# Recognition of an acyltransferase surface by a nanobody

The target was an acyltransferase from the Terrabacteria group, possibly a single domain of a larger protein. Its site combined short strands with loops, offering aromatic and aliphatic side chains, exposed backbone and a charged C-terminal stretch.

Target sequence: MDINDLLAHLNRGEAVEGGSELHRVMIDGLSGSITIGDGVLIGHNVVLATLNHDIDPRKRSTMHSAPIVIGKNVWIGAKATVVPNVTIGDGAVIAAGAVVTKDVPANVIVGGVPAKIIKKIETSQE

Starting nanobody sequence: QVQLQESGGGSVQAGGSLKLSCAASGRTSGINAMGWFRQAPGQDREFVATILRGGGTVYADSVKGRFTISRDNAKNTGYLQMNSLKPEDTAVYYCAAAEEPQLDIESWFAYWGQGTQVTVSS

In silico complex, binder last:
């Protein structure tokens, strides 16, 4: 799902197609794409940021965008933040309050600021 | 809210097997993980296993390879198959349900059953 589809769902208060559930998500940076896979659960007050500013104070008005890709069956806890240029692998769990600054592998639990791997999730499905 | 009821506890000889069940009722649509914990007398409650809505599982090291957690979403029921049981598995087993992932996996769980006794004799 691209960001335009996501905004349409949020504006109508509708569930996202494919069984994903989103609760009061803050989308920052409409210039970057956000892809959300099927079965994703996103808690309240999650920030998905695709836009940033230049580190040089003299260039602070300059914006840099990069996408966020969220795989299938990802579970993102309340108040988590995902920064630009992050891919979250299928089945990952993002603990509440985490700040995700790097790609997250499939089927792991991450948490903290910055987020780090806490545990691996075993898949008993074939 | 959510009510959880365990069943399937009992006594078994070491090396035996038991299957625990946990029936969930109430507002079950918000349950994103089901889990099992256990508490032996005089000890802190310890995590055993959890299964996520998507089917992924996490096991405590002490039970990995011997226990299998599963769920039947249509029946709102979770299961814990316990094989190769040891006397140290003797405990009250609690079913639990989670709506929100936290840094500490034990903190995920807001709803708890009343427990079912498992006794493993040598």
């Amino acid at each position: 799902m691209d960001i335009n589809d996501l905004l349409a769902h949020l504006n109508r208060g509708e569930a996202v197609e494919g069984g994903s559930e989103l609760h009061r998500v803050m989308i920052d940076g409409l210039s970057g794409s956000i892809t959300i896979g099927d079965g994703v659960l996103i808690g309240h007050n999650v920030v998905l940021a695709t836009l940033n500013h230049d580190i040089d104070p003299r260039k602070r008005s300059t914006m840099h965008s990069a996408p966020i890709v969220i795989g299938k069956n990802v579970w993102i806890g309340a108040k988590a933040t995902v920064v630009p240029n992050v891919t979250i692998g299928d089945g990952a769990v993002i603990a509440a309050g985490a700040v995700v600054t790097k790609d997250v592998p499939a089927n792991v639990i991450v948490g903290g600021v910055p987020a780090k791997i806490i545990k691996k999730i075993e898949t008993s499905q074939e | 809210q959510v009510q959880l009821q365990e069943s399937g506890g009992g006594s078994v000889q070491a090396g035996g097997s038991l299957k625990l069940s946990c029936a969930a009722s109430g507002r079950t649509s918000g349950i994103n993980a089901m889990g099992w914990f256990r508490q032996a007398p005089g000890q802190d409650r310890e995590f055993v296993a959890t299964i996520l809505r998507g089917g992924g599982t996490v096991y405590a090291d002490s039970v990995k390879g011997r226990f299998t957690i599963s769920r039947d979403n249509a029946k709102n029921t979770g299961y814990l198959q316990m094989n190769s049981l040891k006397p140290e598995d003797t405990a009250v087993y609690y079913c639990a349900a989670a709506e929100e992932p936290q840094l500490d996996i034990e903190s995920w769980f807001a709803y708890w059953g009343q427990g079912t006794q498992v006794t493993v004799s040598s």

Residues are numbered sequentially along each chain, without an antibody numbering scheme. All structures and binding effects described here were computed, and none was tested by experiment. Every substitution was made in the nanobody, on the running best, which was initially the starting design.

## 1. W108F

W108, in CDR3, lay against target W75, V93 and I109. Phenylalanine gave a predicted loss, and tryptophan was kept. F108 still touched W75 and I109 but no longer reached V93, while binder E100 and L103 also lost some packing. The larger indole probably filled this hydrophobic patch better and helped seat the loop.

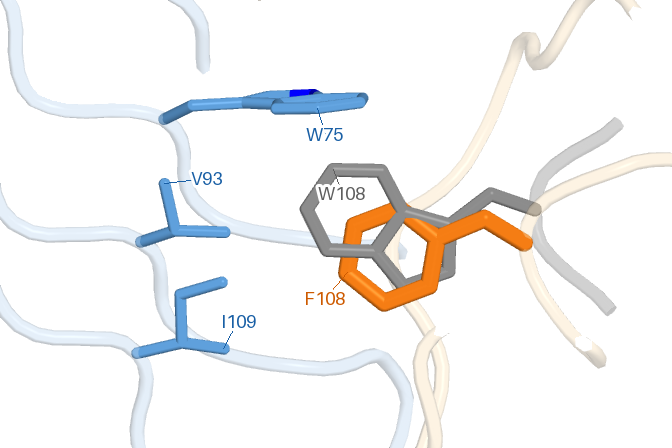
W108F beside target W75, V93 and I109, with the old side chain gray, the new one orange and target residues blue. The close-ups each come from a single predicted structure, whose polar contacts are dashed; a bond that most other predictions lack is treated as absent in the text.

## 2. G56I

G56, in CDR2, only grazed target I121 and E122. The isoleucine variant fell far behind in the prediction and was discarded. It had no reliable modeled pose. Glycine may have been needed for the tight space or for a backbone conformation that other residues adopt poorly.

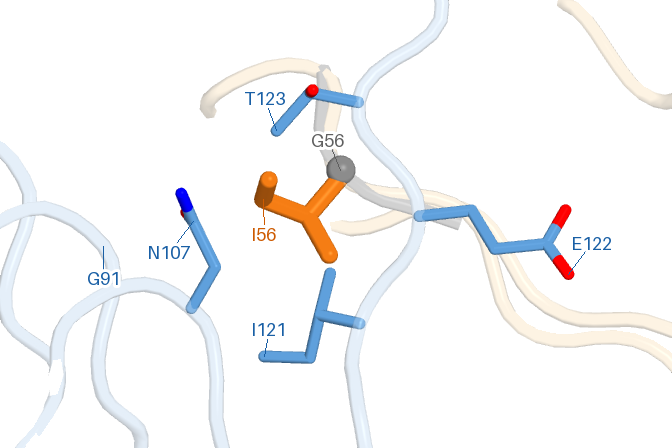
G56I, overlaid on the earlier design's pose, near target I121, E122 and T123.

## 3. G54R

G54, also in CDR2, had no persistent contact with the target. Arginine was expected to enhance affinity, and this variant became the running best. R54 hydrogen-bonded to the backbone of target G19 and G39 and rested against G39, L41 and N73. Its neighbor R53 gained a salt bridge to target E21. The long side chain apparently brought hydrogen-bond donors within reach of exposed carbonyls.

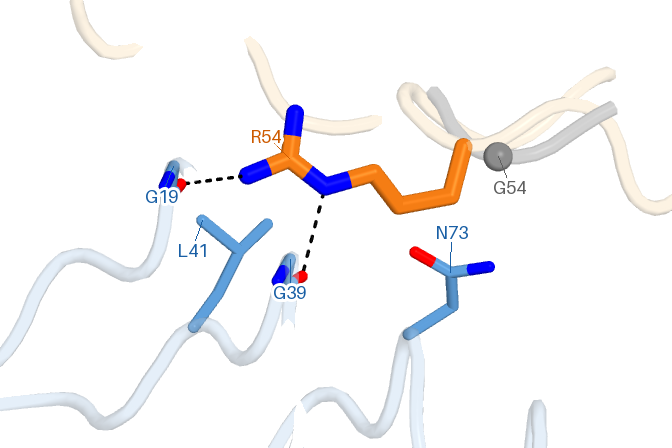
G54R with target G19, G39, L41 and N73.

## 4. G56K

Lysine was next placed at G56, which lay at the edge of target I121 and E122. The result was a much poorer predicted binder, so glycine stayed. No dependable pose emerged, despite the nearby acidic residue. Since a flexible, charged side chain fared like a branched, hydrophobic one, the constraint was probably space or backbone geometry.

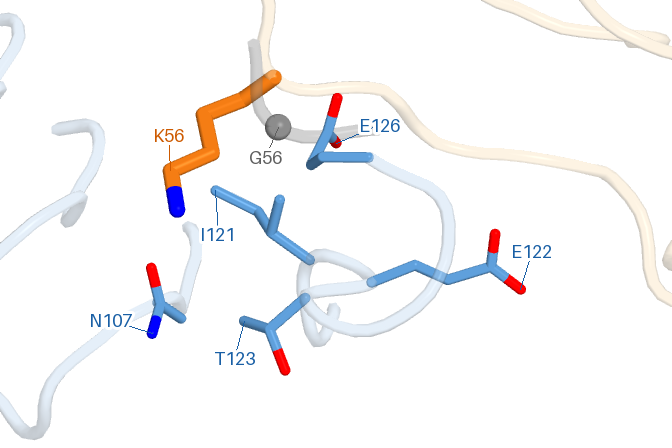
G56K near target I121, E122, T123 and E126.

## 5. A33V/Q102M

A33, in CDR1, touched target W75, while Q102, in CDR3, brushed A95 and A96. The pair underperformed severely in silico and was dropped. The complex could not be modeled with confidence. Valine may have crowded W75, but its effect could not be separated from that of methionine.

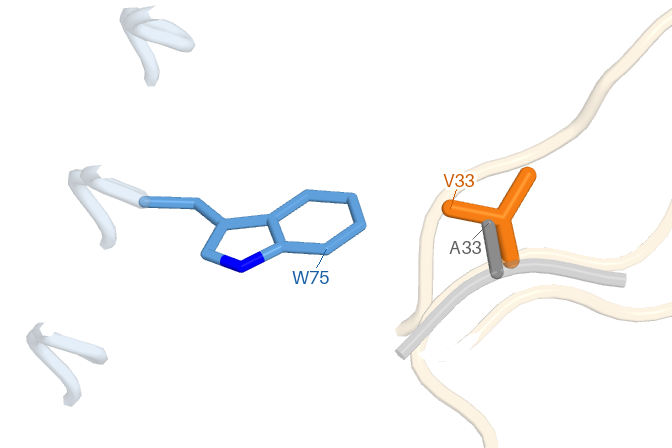
A33V beside target W75.

## 6. L103V

L103, in CDR3, sat against target G111 and I118. Valine left predicted affinity essentially unchanged and was not adopted. It touched the same residues, suggesting that leucine's extra length contributed little.

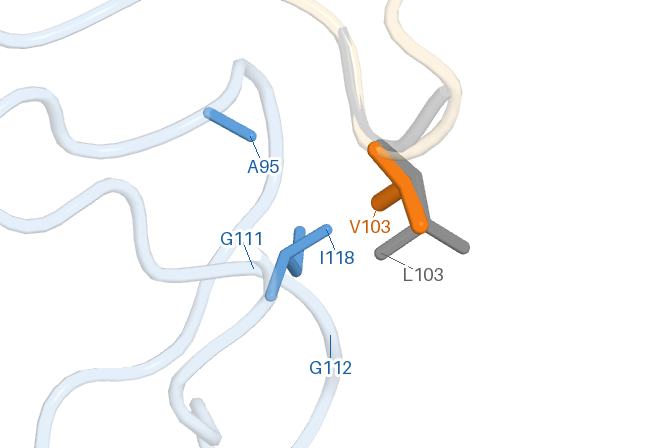
L103V with target A95, G111, G112 and I118.

## 7. L52Y/L103N

L52, in CDR2, contacted target W75 and I121, and L103 contacted G111 and I118. Replacing both leucines brought a large predicted loss, leaving the running best unchanged. No credible pose was found. The bulk of tyrosine, the polarity of asparagine or both could have been responsible.

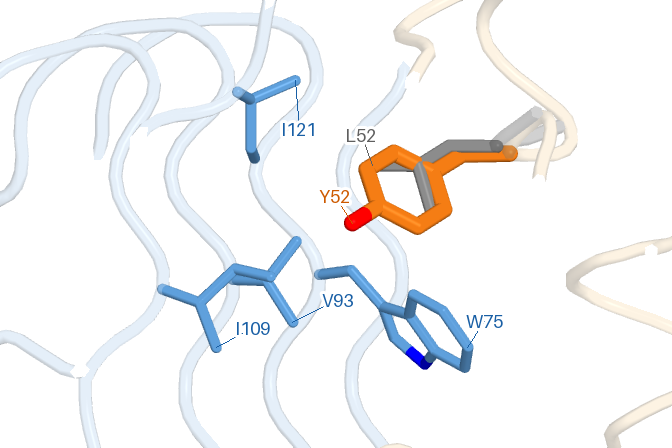
L52Y among target W75, V93, I109 and I121.

## 8. L52F

Here L52, the neighbor of target W75 and I121, was changed alone. Phenylalanine was expected to reduce affinity sharply and was rejected. F52 kept those contacts and added V93, so the contacts alone did not explain the loss. A rigid aromatic ring may have fitted poorly where leucine sat, which would also agree with the tyrosine variant.

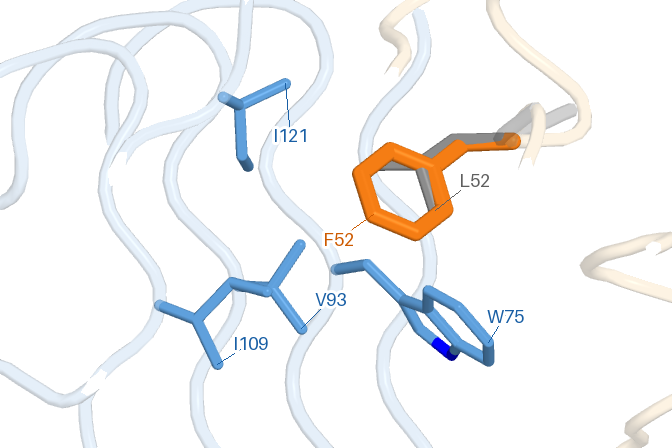
L52F among target W75, V93, I109 and I121.

## 9. N32P/L103E

N32, in CDR1, lay against target L41 and W75, and L103 against G111 and I118. This variant came out ahead in the prediction and became the running best. Both new residues preserved the packing, and E103 added a hydrogen bond to the backbone of target G112. In CDR2, R53 gained a hydrogen bond to the backbone of target G39, while R54 lost its hold on G19 and G39. Proline may have stiffened CDR1, and glutamate probably accepted a bond from a backbone amide, but neither substitution was tested alone.

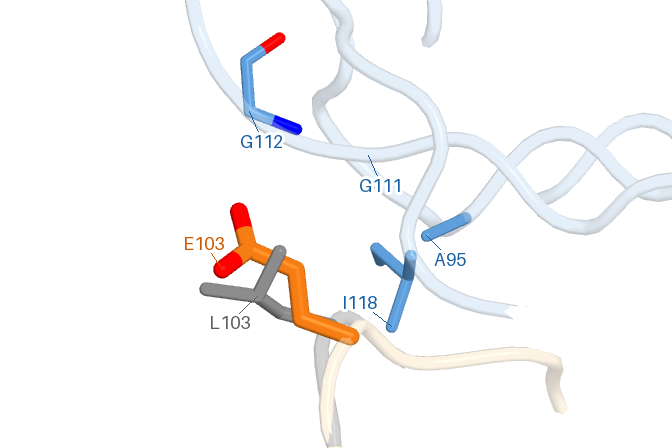
L103E with target A95, G111, G112 and I118.

## 10. Q102T

Q102 made only glancing contact with target A95 and A96. With threonine, the prediction was about level, and glutamine was retained. T102 was equally peripheral. Elsewhere, binder T57 gained a hydrogen bond to the backbone of target E122, and P101 lost contact with A95. The side chain at 102 seemed to contribute little directly.

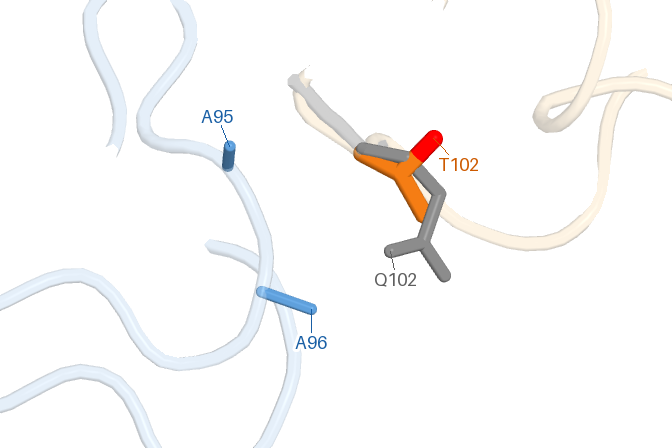
Q102T near target A95 and A96.

## 11. P32L/E100R

P32 rested on target L41 and W75. E100, in CDR3, lay along the target's G77–A78 loop and hydrogen-bonded to the backbone of A78. A steep predicted loss followed, and neither substitution was kept. The pose became uncertain. Arginine could not replace glutamate as a hydrogen-bond acceptor, a plausible cause, although leucine may also have disturbed CDR1.

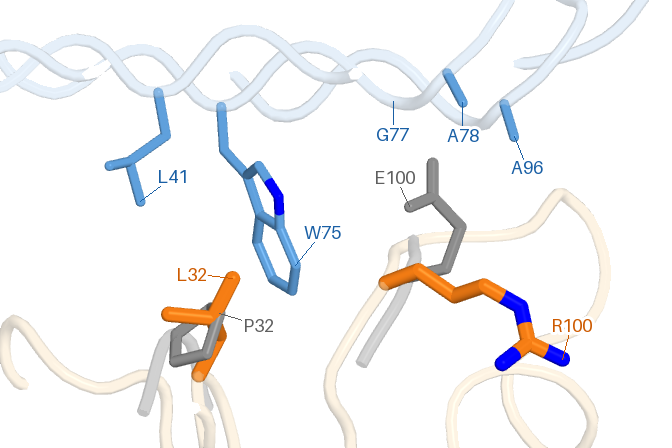
P32L/E100R with target L41, W75, G77, A78 and A96.

## 12. P32K/P101S

P32 touched target L41 and W75, while P101, in CDR3, nestled among W75, G77, V93 and A95 and formed a backbone-to-backbone hydrogen bond with A96. The variant was a far poorer predicted binder and was set aside. Modeling gave no trustworthy pose. Losing both prolines probably cost nonpolar packing and loop rigidity, in unknown shares.

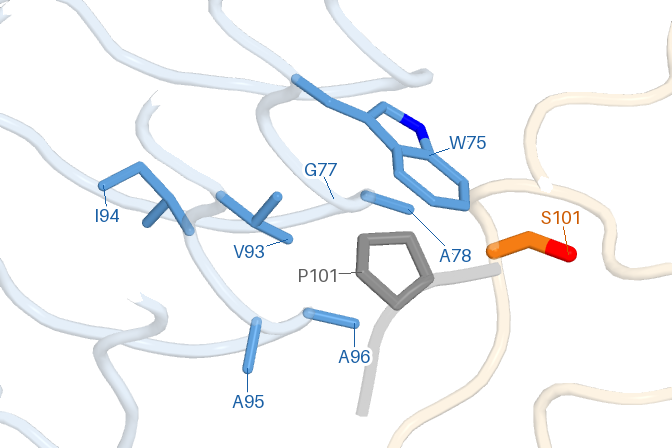
P101S, overlaid on the earlier design's pose, near target W75, G77, V93, A95 and A96.

## 13. T57R

T57, in CDR2, was hydrogen-bonded to target E122, backbone to backbone. Arginine made no appreciable difference in silico and was not carried forward. The backbone bond persisted, but no salt bridge to E122 appeared, which probably explained why the added charge brought no benefit.

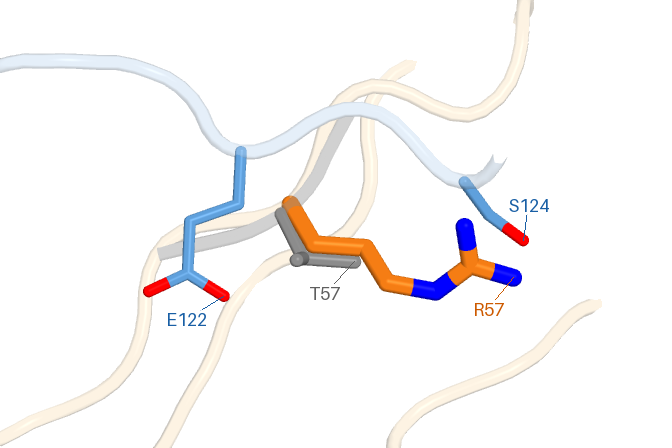
T57R near target E122 and S124.

## 14. R54G/T57Y

R54 by now touched only target N73, and T57 held its backbone bond to E122. The double substitution outperformed the running best in silico and replaced it. Y57 kept that bond, lay along target E122, T123 and S124, and hydrogen-bonded to the backbone of S124. G54 scarcely reached N73, while binder L52 gained contact with target V93. Tyrosine's ring and hydroxyl plausibly suited this stretch, and arginine may have become dispensable, but the individual effects were not isolated.

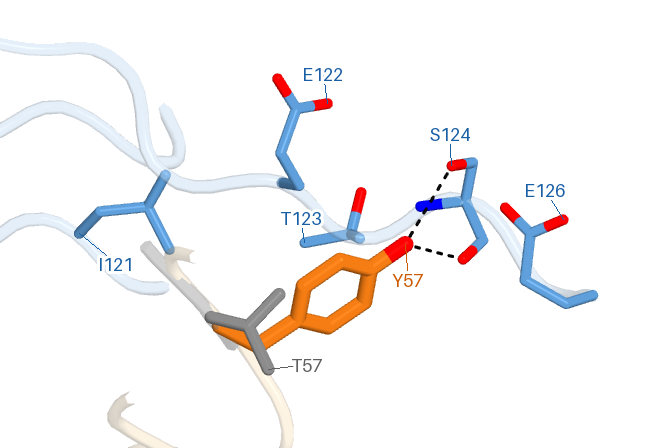
T57Y with target I121, E122, T123, S124 and E126.

## 15. E99D

E99, in CDR3, made marginal contact with target W75. Aspartate yielded neither a clear predicted gain nor a loss, and glutamate remained. D99 was similarly marginal. Binder S29 gained a hydrogen bond to target E21 and A98 touched W75, without evident benefit.

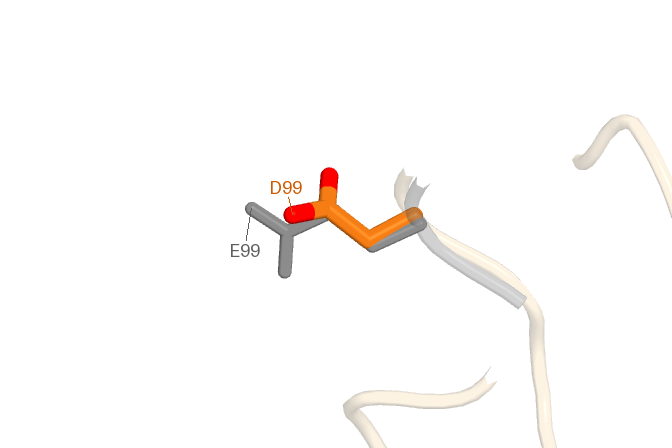
E99D, with no target residue close enough to be drawn.

## The resulting design

Variant 14 was the best overall, carrying N32P/T57Y/L103E relative to the start, with glycine restored at 54. It was a far better predicted binder than the starting design, and its interface was modeled with confidence.

Final nanobody sequence: QVQLQESGGGSVQAGGSLKLSCAASGRTSGIPAMGWFRQAPGQDREFVATILRGGGYVYADSVKGRFTISRDNAKNTGYLQMNSLKPEDTAVYYCAAAEEPQEDIESWFAYWGQGTQVTVSS

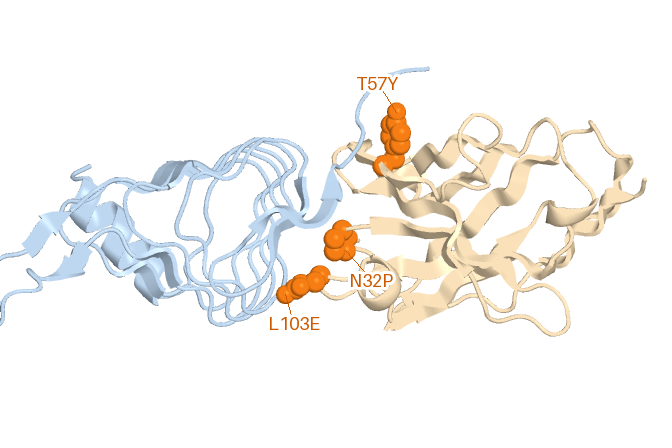
The final complex, with the target pale blue, the nanobody pale orange and side chains that differ from the start as orange spheres.

## What the predictions favored

The preferred designs surrounded target W75 with nonpolar side chains: P32, L52, P101 and W108, the last three also reaching V93. Tryptophan was favored over phenylalanine at 108, and leucine over an aromatic ring at 52. Binder V58 and I105 extended the packing toward target I109, K119 and I121.

Around this core, the models favored hydrogen bonds to the target's backbone: R53 to G39, E100 to A78, P101 to A96, E103 to G112, and Y57 to E122 and S124. Support for P32, Y57 and E103 came from paired substitutions. Arginine at 54 helped the prediction in one background but was absent from the best design, and positions 99 and 102 tolerated modest changes.

The predictions argued most clearly against replacing G56 with a large side chain or L52 with an aromatic one. They also cautioned against enlarging A33, reversing the charge of E100 or removing the prolines at 32 and 101, although those changes were seen only in combinations.